# Nanobody design against a DUF7716 domain protein from Burkholderiales

Target sequence, possibly one domain of a larger protein: MKTYRSVQDLLDELDSLDWDSALFVDHRAWMADPWHAEILLLEGDDELEDVAPGTHLPKIAKSRNMRQLFDMQTFRGIVEFERRRNSTASLADIVFAVNYYREMDDFYDPQD

Starting nanobody (VHH): EVQLVESGGGLVQAGGSLRLSCVASGIIDGLLYAAWYRQPPGNERDWVATIFLSSTVYADSVKGRFTVSRDNAKNTLYLQMNSLEPEDTATYYCWDRRNEIWGQGTLVTVSS

This is the structural model for those sequences.
Amino acid sequence: MKTYRSVQDLLDELDSLDWDSALFVDHRAWMADPWHAEILLLEGDDELEDVAPGTHLPKIAKSRNMRQLFDMQTFRGIVEFERRRNSTASLADIVFAVNYYREMDDFYDPQD
Amino acid sequence: EVQLVESGGGLVQAGGSLRLSCVASGIIDGLLYAAWYRQPPGNERDWVATIFLSSTVYADSVKGRFTVSRDNAKNTLYLQMNSLEPEDTATYYCWDRRNEIWGQGTLVTVSS
């Protein structure tokens, strides 16, 4: 289990993170200010499958009022797609792409 | 040149309404991911509301009284402020989160 204080801190470690992990946030805090929203990383079956009864939500995420933002494979895919599309993508560009995928269930591509 | 220009501030009695505007110029697809902040006299800048595409989220202090909207054709973000209270007195700023640009601010004064 890891906790990040910002999306920048998460992105700084992104390439070293386990593909079998998932990211959790308080969705209201994330929408209000993703630059400073706490991000919970849960890794492996032991953490991800310790769920609240009748749900797929890990108990530790529920206790923090958090919901899944993305699994790691999807999150890395969003970041990689944006960086390929825009080689000088800023943190703000990455956050936009992440939120776009969350809202639209598709990668951000302004050429569409 | 990229600019955000707020307007619509002024003096209003408690219980009254104002509509603020924020016009983005020199940007294609500006204000798709934007926020309103306010700075009360002698205090720090406080978050008011965020808009991302069609999704909105509000600070608890303004929820139900303020509404954010956007006119894409005019590249303009709006803040409709109803049931104004003296505590709403502040300079209001728009923030384009994706492009990381602040407006100059517009002063709202709510009198008793």

The site combined a helical stretch around target Arg28, Met31 and Ala32, a loop carrying Trp35, and a helical face running from Ala92 to Met104. The nanobody initially set Leu32, Tyr33 and Phe52 against target Phe96, with Ser54 and Ser55 hydrogen bonded to target Glu103. Its Asp60 and Arg98 formed salt bridges with target Arg28 and Asp93, respectively.

All structures and effects on binding here are computed estimates, and none was measured. Numbering is sequential along each chain, rather than by an antibody scheme. Each round made substitutions in the template, meaning the best nanobody so far.

## Round 1: S55Y

Under S55Y, the interface was predicted to become weaker. Ser55 in CDR2 had hydrogen bonded to target Glu103, and the tyrosine variant could not be placed reliably. A bulky ring may have been a poor substitute for a short hydroxyl side chain there.

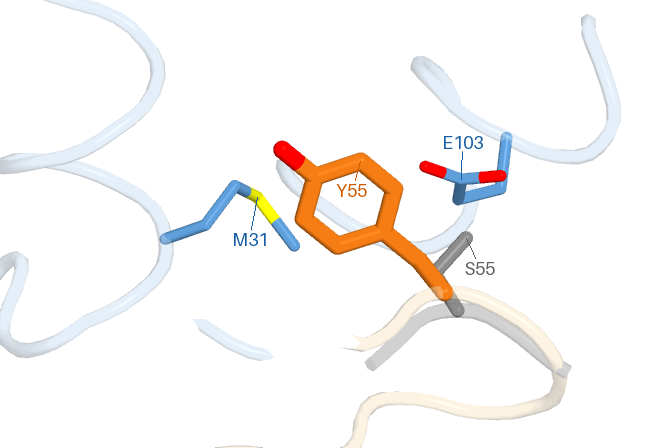
S55Y beside target Met31 and Glu103, with the old side chain in gray, the new one in orange and target residues in blue. The close-ups each come from a single predicted structure, whose polar contacts are dashed; the text counts only contacts that most of the models share.

## Round 2: R97V

The binder carrying R97V was predicted to outperform the template by a wide margin, and it became the new template. Arg97 in CDR3 had lain against target Trp35 and hydrogen bonded to the backbone of target Ala32. Valine kept only the Trp35 contact. Meanwhile, binder Tyr33 left Trp35 and bonded to the backbone of target Met31, which binder Phe52 now also touched. A compact, nonpolar side chain probably suited the indole and let its neighbors settle.

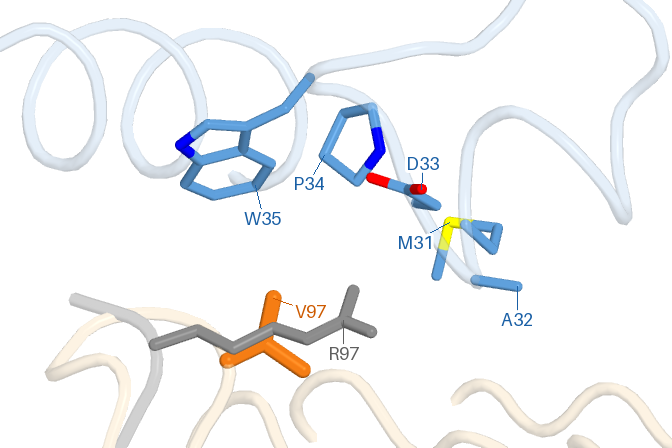
R97V with target Met31, Ala32, Asp33, Pro34 and Trp35.

## Round 3: V57T

The predicted effect of V57T on binding was strongly unfavorable. Val57 in CDR2 had rested on target Arg28 and Met31, whereas threonine kept only Arg28. The two side chains have nearly the same shape, so replacing a methyl with a hydroxyl likely spoiled a nonpolar contact with the methionine. A new bond from binder Tyr37 to the backbone of target Ala32 did not compensate.

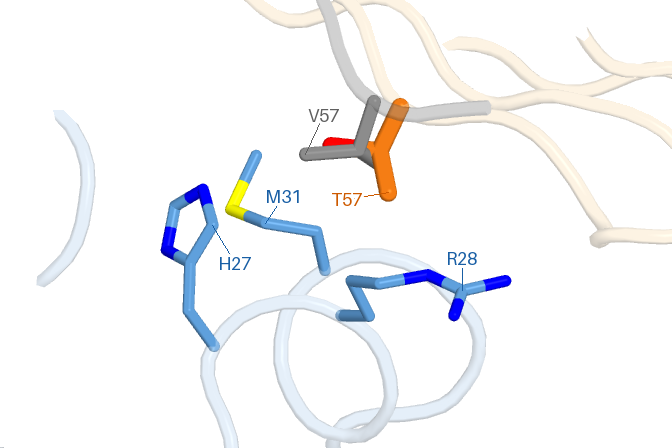
V57T with target His27, Arg28 and Met31.

## Round 4: L32V/Y33E

For L32V/Y33E, predicted affinity was far lower than the template's, and no dependable pose emerged. Both CDR1 residues had contacted target Phe96, and Tyr33 had also hydrogen bonded to target Asn99 and the Met31 backbone. Trading that ring for a charge was plausibly costly, although this round could not separate the two substitutions.

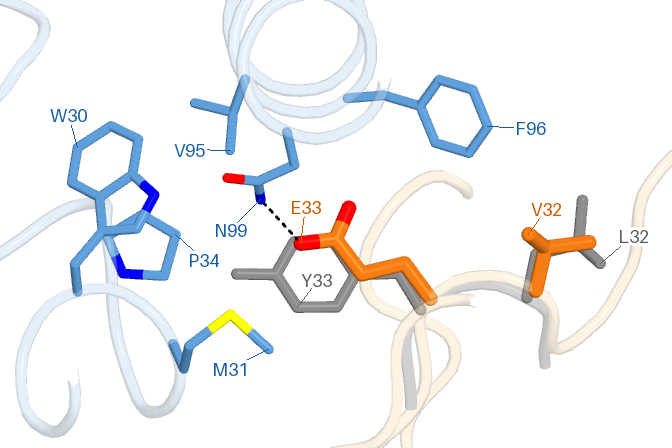
L32V/Y33E with target Trp30, Met31, Pro34, Val95, Phe96 and Asn99.

## Round 5: E100V

Carrying E100V, the binder was expected to attach less firmly. Glu100 in CDR3 had no lasting contact in the template, while valine reached target Trp35. Binder Trp95 and Val97 also gained contacts on that loop, and Tyr37 bonded to the target Ala32 backbone, but binder Val57 lost target Arg28. These mostly added contacts did not explain the decline.

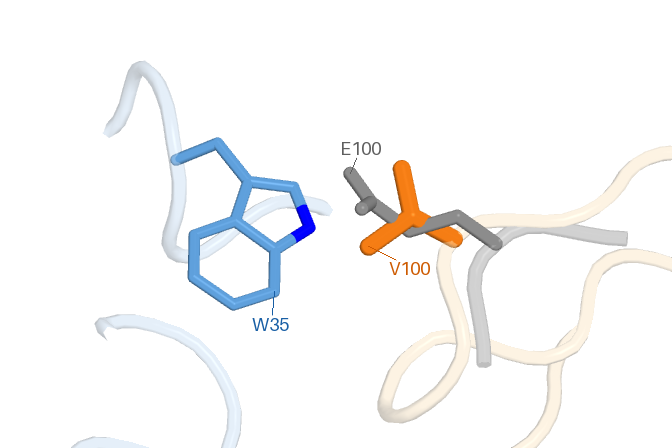
E100V beside target Trp35.

## Round 6: R98Y

With R98Y, predicted binding worsened. Arg98 in CDR3 had paired with target Asp93 and leaned on Phe96. Tyrosine touched target Ala92, Asp93 and Phe96 and replaced the salt bridge with a hydrogen bond, but binder Tyr33 lost its own contact with Phe96. The rigid ring may have unsettled the packing nearby despite touching more residues.

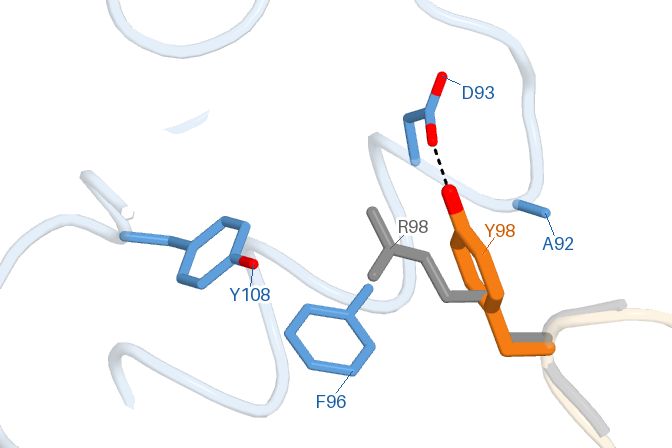
R98Y with target Ala92, Asp93, Phe96 and Tyr108.

## Round 7: E100L

Under E100L, the modelled interface became neither stronger nor weaker, and the template was kept. Leucine reached target Trp35, where glutamate had held no steady contact. Together with round 5, this suggested that a nonpolar contact from binder position 100 was not enough by itself to help.

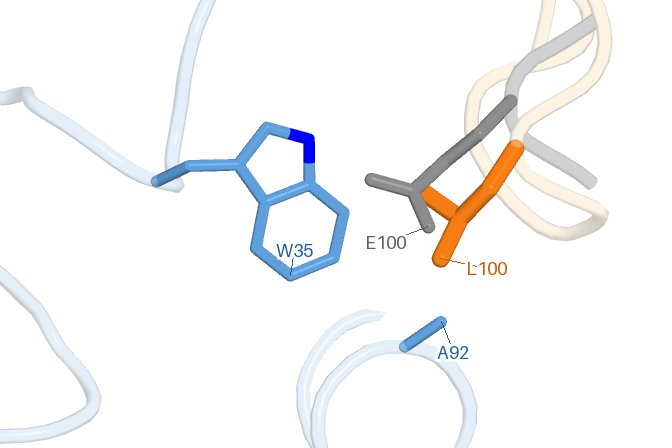
E100L with target Trp35 and Ala92.

## Round 8: T50Q/A59Y

The binder carrying T50Q/A59Y was predicted to fall far short of the template. In CDR2, Thr50 had only grazed target Met31 and Ala32, and Ala59 had only brushed target Arg28. With both enlarged, the complex could not be modelled with confidence. Crowding was a possible cause, but neither substitution could be singled out.

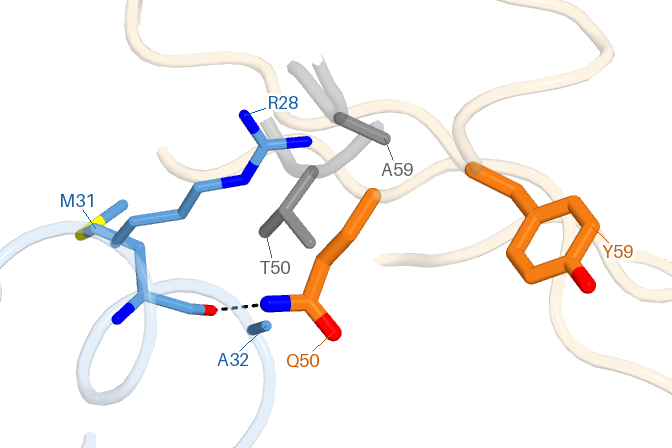
T50Q/A59Y with target Arg28, Met31 and Ala32.

## Round 9: T50F

The computed effect of T50F on binding was strongly unfavorable. The nanobody adopted a different pose, with Phe50 against target Glu80, Phe81 and Arg84, whereas threonine had sat near Met31 and Ala32. As in round 8, the original pose seemed to leave little room for a larger residue here.

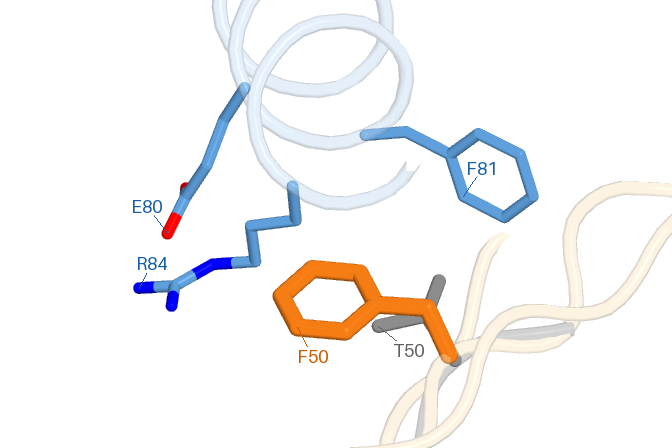
T50F with target Glu80, Phe81 and Arg84, with the old binder laid onto the new pose.

## Round 10: Y33D

For Y33D, predicted affinity was much lower, and no trustworthy pose was found. Aspartate lacked the ring that had met target Phe96 and was probably too short to reproduce the bonds to target Met31 and Asn99. This echoed round 4, suggesting that a carboxylate was ill suited to these largely nonpolar surroundings.

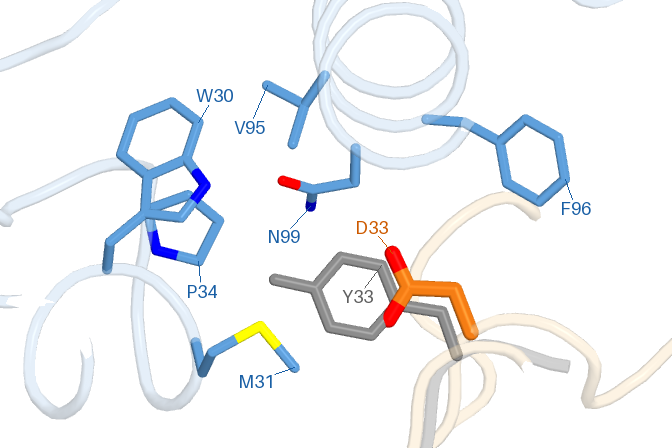
Y33D with target Trp30, Met31, Pro34, Val95, Phe96 and Asn99.

## Round 11: F52L

Carrying F52L, the binder was predicted to hold the target less firmly. Phe52 in CDR2 had spanned target Met31, Phe96, Asn99, Tyr100 and Glu103, and leucine failed to reach the last two. Binder Tyr33 also lost its bond to target Asn99, though binder Asp29 gained one to target Tyr108. Leucine appeared too small to cover this part of the helix.

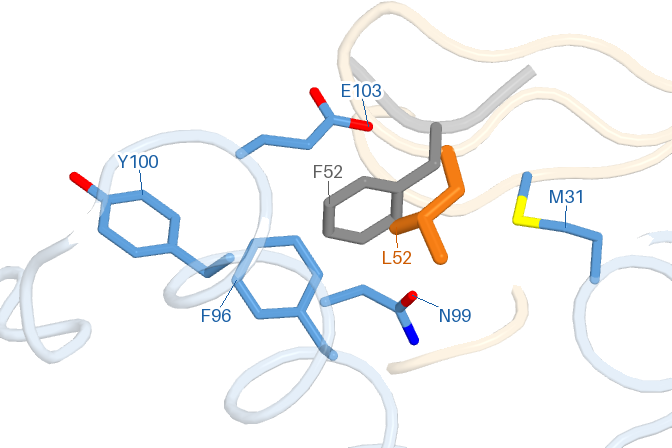
F52L with target Met31, Phe96, Asn99, Tyr100 and Glu103.

## Round 12: F52L/S54T

With F52L/S54T, computed binding again worsened. Leucine missed the same two target residues as before. Ser54 had bonded to target Glu103 through both its backbone and its side chain, while threonine kept only the backbone bond. S54T therefore did not rescue F52L, and its effect alone remained unknown.

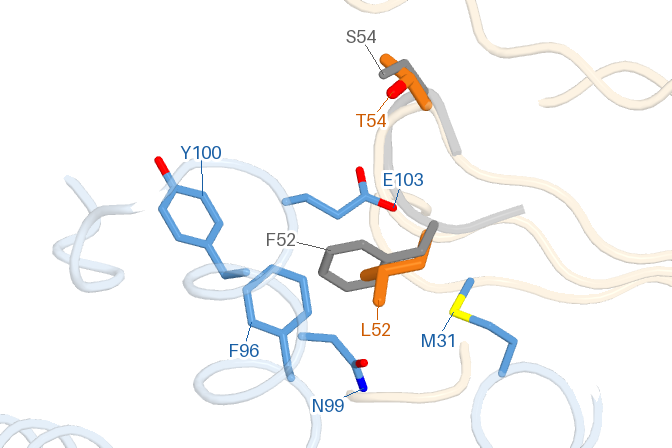
F52L/S54T with target Met31, Phe96, Asn99, Tyr100 and Glu103.

## Round 13: F52Y

Under F52Y, the interface was predicted to become much weaker, with no reliable pose. Tyrosine adds only a hydroxyl to the ring that had lain along target Phe96, Asn99 and Tyr100. That group may have lacked either space or a bonding partner. Read with the leucine variants, this pointed to a close fit for phenylalanine.

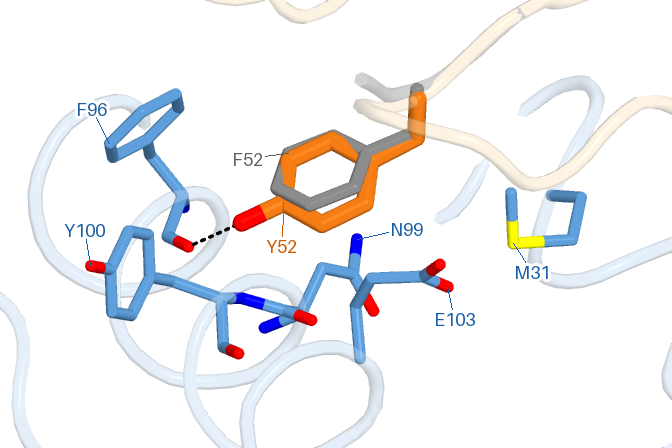
F52Y with target Met31, Phe96, Asn99, Tyr100 and Glu103.

## Round 14: S55Y

The binder carrying S55Y, now alongside Val97, was predicted to underperform the template. This time a pose was obtained, with tyrosine lying against target Met31 and Glu103 in place of serine's hydrogen bond. Binder Leu53 and the Ser54 side chain lost their contacts with Glu103, and binder Val57 lost Met31. The ring seemed to gain its contacts at its neighbors' expense.

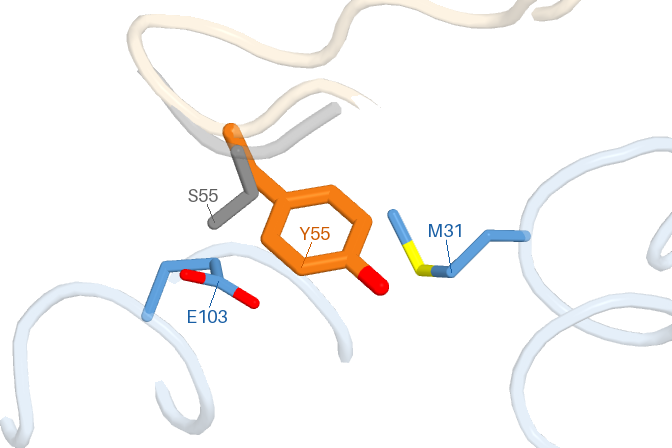
S55Y beside target Met31 and Glu103.

## Round 15: Y33W

The predicted effect of Y33W on binding was favorable, and the variant became the template. Tryptophan kept tyrosine's bond to the target Met31 backbone and gave up the one to Asn99, while nestling against target Trp30, Met31, Pro34, Val95, Phe96 and Asn99. Binder Tyr37 and Thr50 gained bonds to the backbones of target Ala32 and Met31, respectively.

The larger indole probably filled this hollow more completely, with its NH available for hydrogen bonding. That apparently outweighed the loss of contacts from binder Leu53 and Ser54 to target Glu103, and from binder Tyr58 to target Arg28.

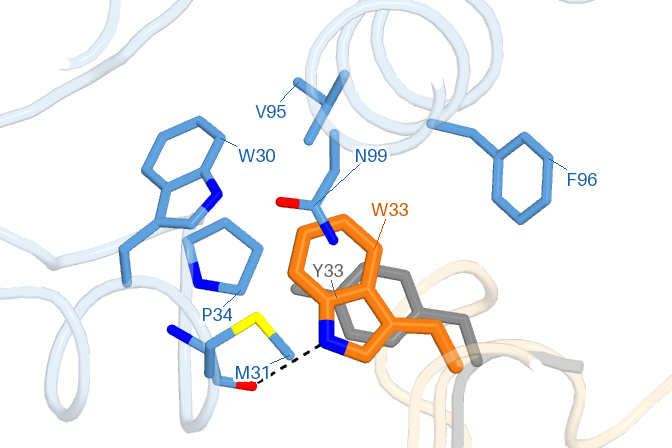
Y33W with target Trp30, Met31, Pro34, Val95, Phe96 and Asn99.

## Round 16: L32N

For L32N, predicted affinity was similar to the template's, and leucine was retained. Asparagine touched target Phe96 just as leucine had, although binder Trp33 lost its packing against target Met31. This CDR1 position seemed to tolerate a polar side chain of similar size.

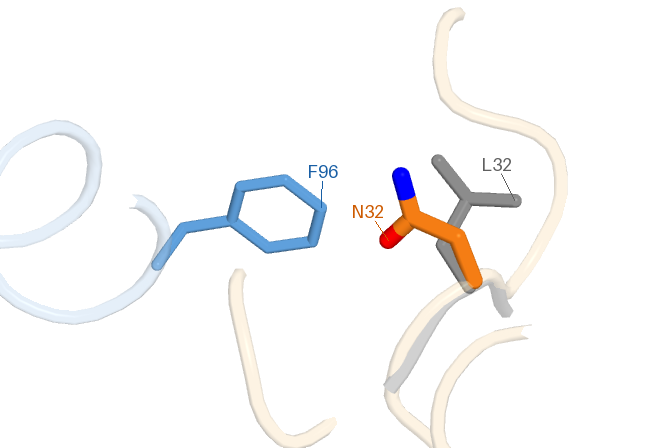
L32N beside target Phe96.

## Round 17: R98L/E100V

Carrying R98L/E100V, the binder was expected to attach more firmly, and both substitutions entered the template. Leu98 gave up arginine's salt bridge to target Asp93 but stayed on Phe96, while binder Trp33 lost its contact with Phe96. Val100 rested on target Trp35, as glutamate had also come to do.

Removing two opposite charges may have made CDR3 easier to bury against these aromatic residues. However, E100V alone had lowered predicted binding in an earlier template and R98L was never tried alone, so the gain could be assigned only to the pair.

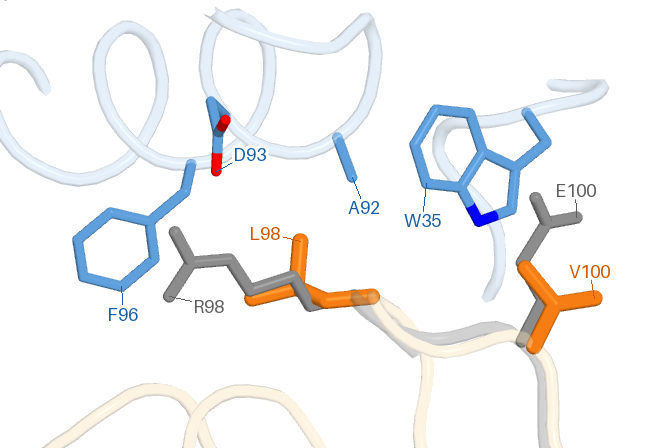
R98L/E100V with target Trp35, Ala92, Asp93 and Phe96.

## Round 18: F52L

With F52L in the updated template, predicted binding worsened once more. Phenylalanine had covered target Phe96, Asn99, Tyr100 and Glu103, whereas leucine touched only Met31 and Asn99. Binder Leu53 also shifted from target Met104 to Glu103. The intervening substitutions had apparently not made the ring dispensable.

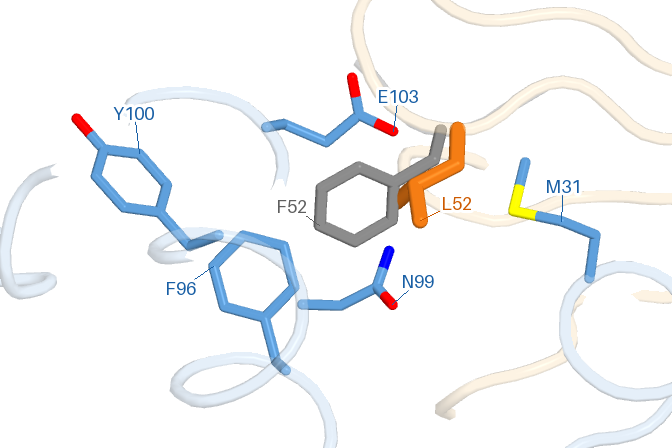
F52L with target Met31, Phe96, Asn99, Tyr100 and Glu103.

## Round 19: W33T

Under W33T, the interface was predicted to become far weaker. Threonine made no persistent contact, losing tryptophan's backbone bond to target Met31 and all its packing. Binder Leu53 and Ser54 regained target Glu103, but that did not make up the loss. Since threonine is uncharged, the result suggested that this position needed bulk as well as neutrality.

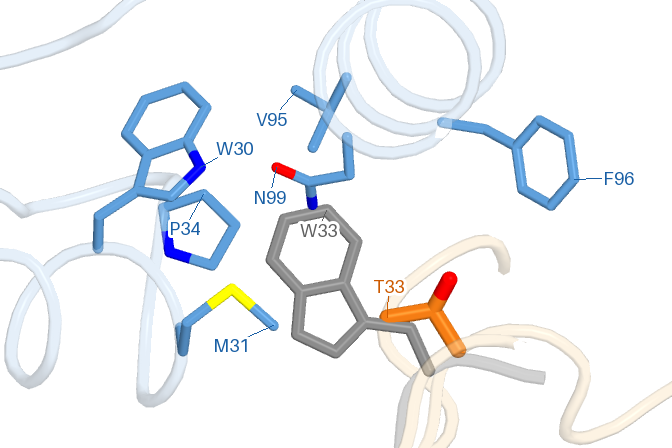
W33T with target Trp30, Met31, Pro34, Val95, Phe96 and Asn99.

## The final design and what the target favors

The best design came from round 17 and carried Y33W/R97V/R98L/E100V. It had a confidently modelled interface and was predicted to bind far better than the starting nanobody.

Final sequence: EVQLVESGGGLVQAGGSLRLSCVASGIIDGLLWAAWYRQPPGNERDWVATIFLSSTVYADSVKGRFTVSRDNAKNTLYLQMNSLEPEDTATYYCWDVLNVIWGQGTLVTVSS

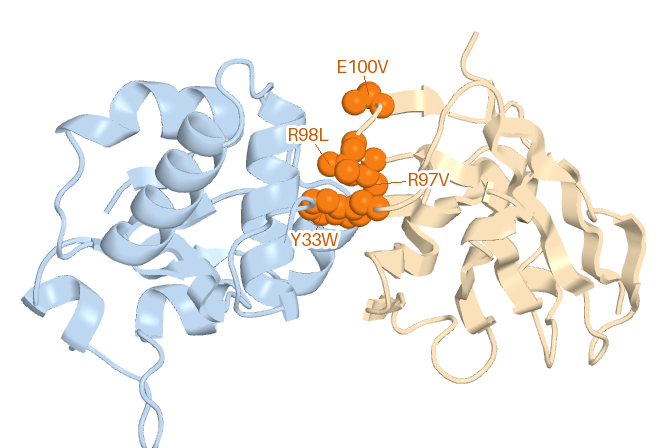
The whole final complex, with the target in pale blue, the binder in pale orange and side chains that differ from the start as orange spheres.

The predictions favored two aromatic anchors on the binder. Position 33 did best with tryptophan, enclosed by target Trp30, Met31, Pro34, Val95 and Asn99 and bonded to the Met31 backbone. Position 52 did best with phenylalanine, lying along target Phe96, Asn99, Tyr100 and Glu103.

In CDR3, the predictions favored aliphatic side chains: Val97 by target Pro34 and Trp35, and Leu98 with Val100, as a pair, on target Phe96 and Trp35. In CDR2, they favored a small Thr50 and a nonpolar Val57 against target Met31, with Ser55 bonding to target Glu103. The salt bridge from binder Asp60 to target Arg28 was present in both the starting and final designs but was never tested.

The predictions argued against small or acidic residues at binder position 33, leucine or tyrosine at 52, bulk at 50, threonine at 57, and tyrosine at 55 or 98. Overall, they favored closely fitting nonpolar side chains supported by hydrogen bonds to the target's backbone, while extra contacts alone were no guarantee of a gain.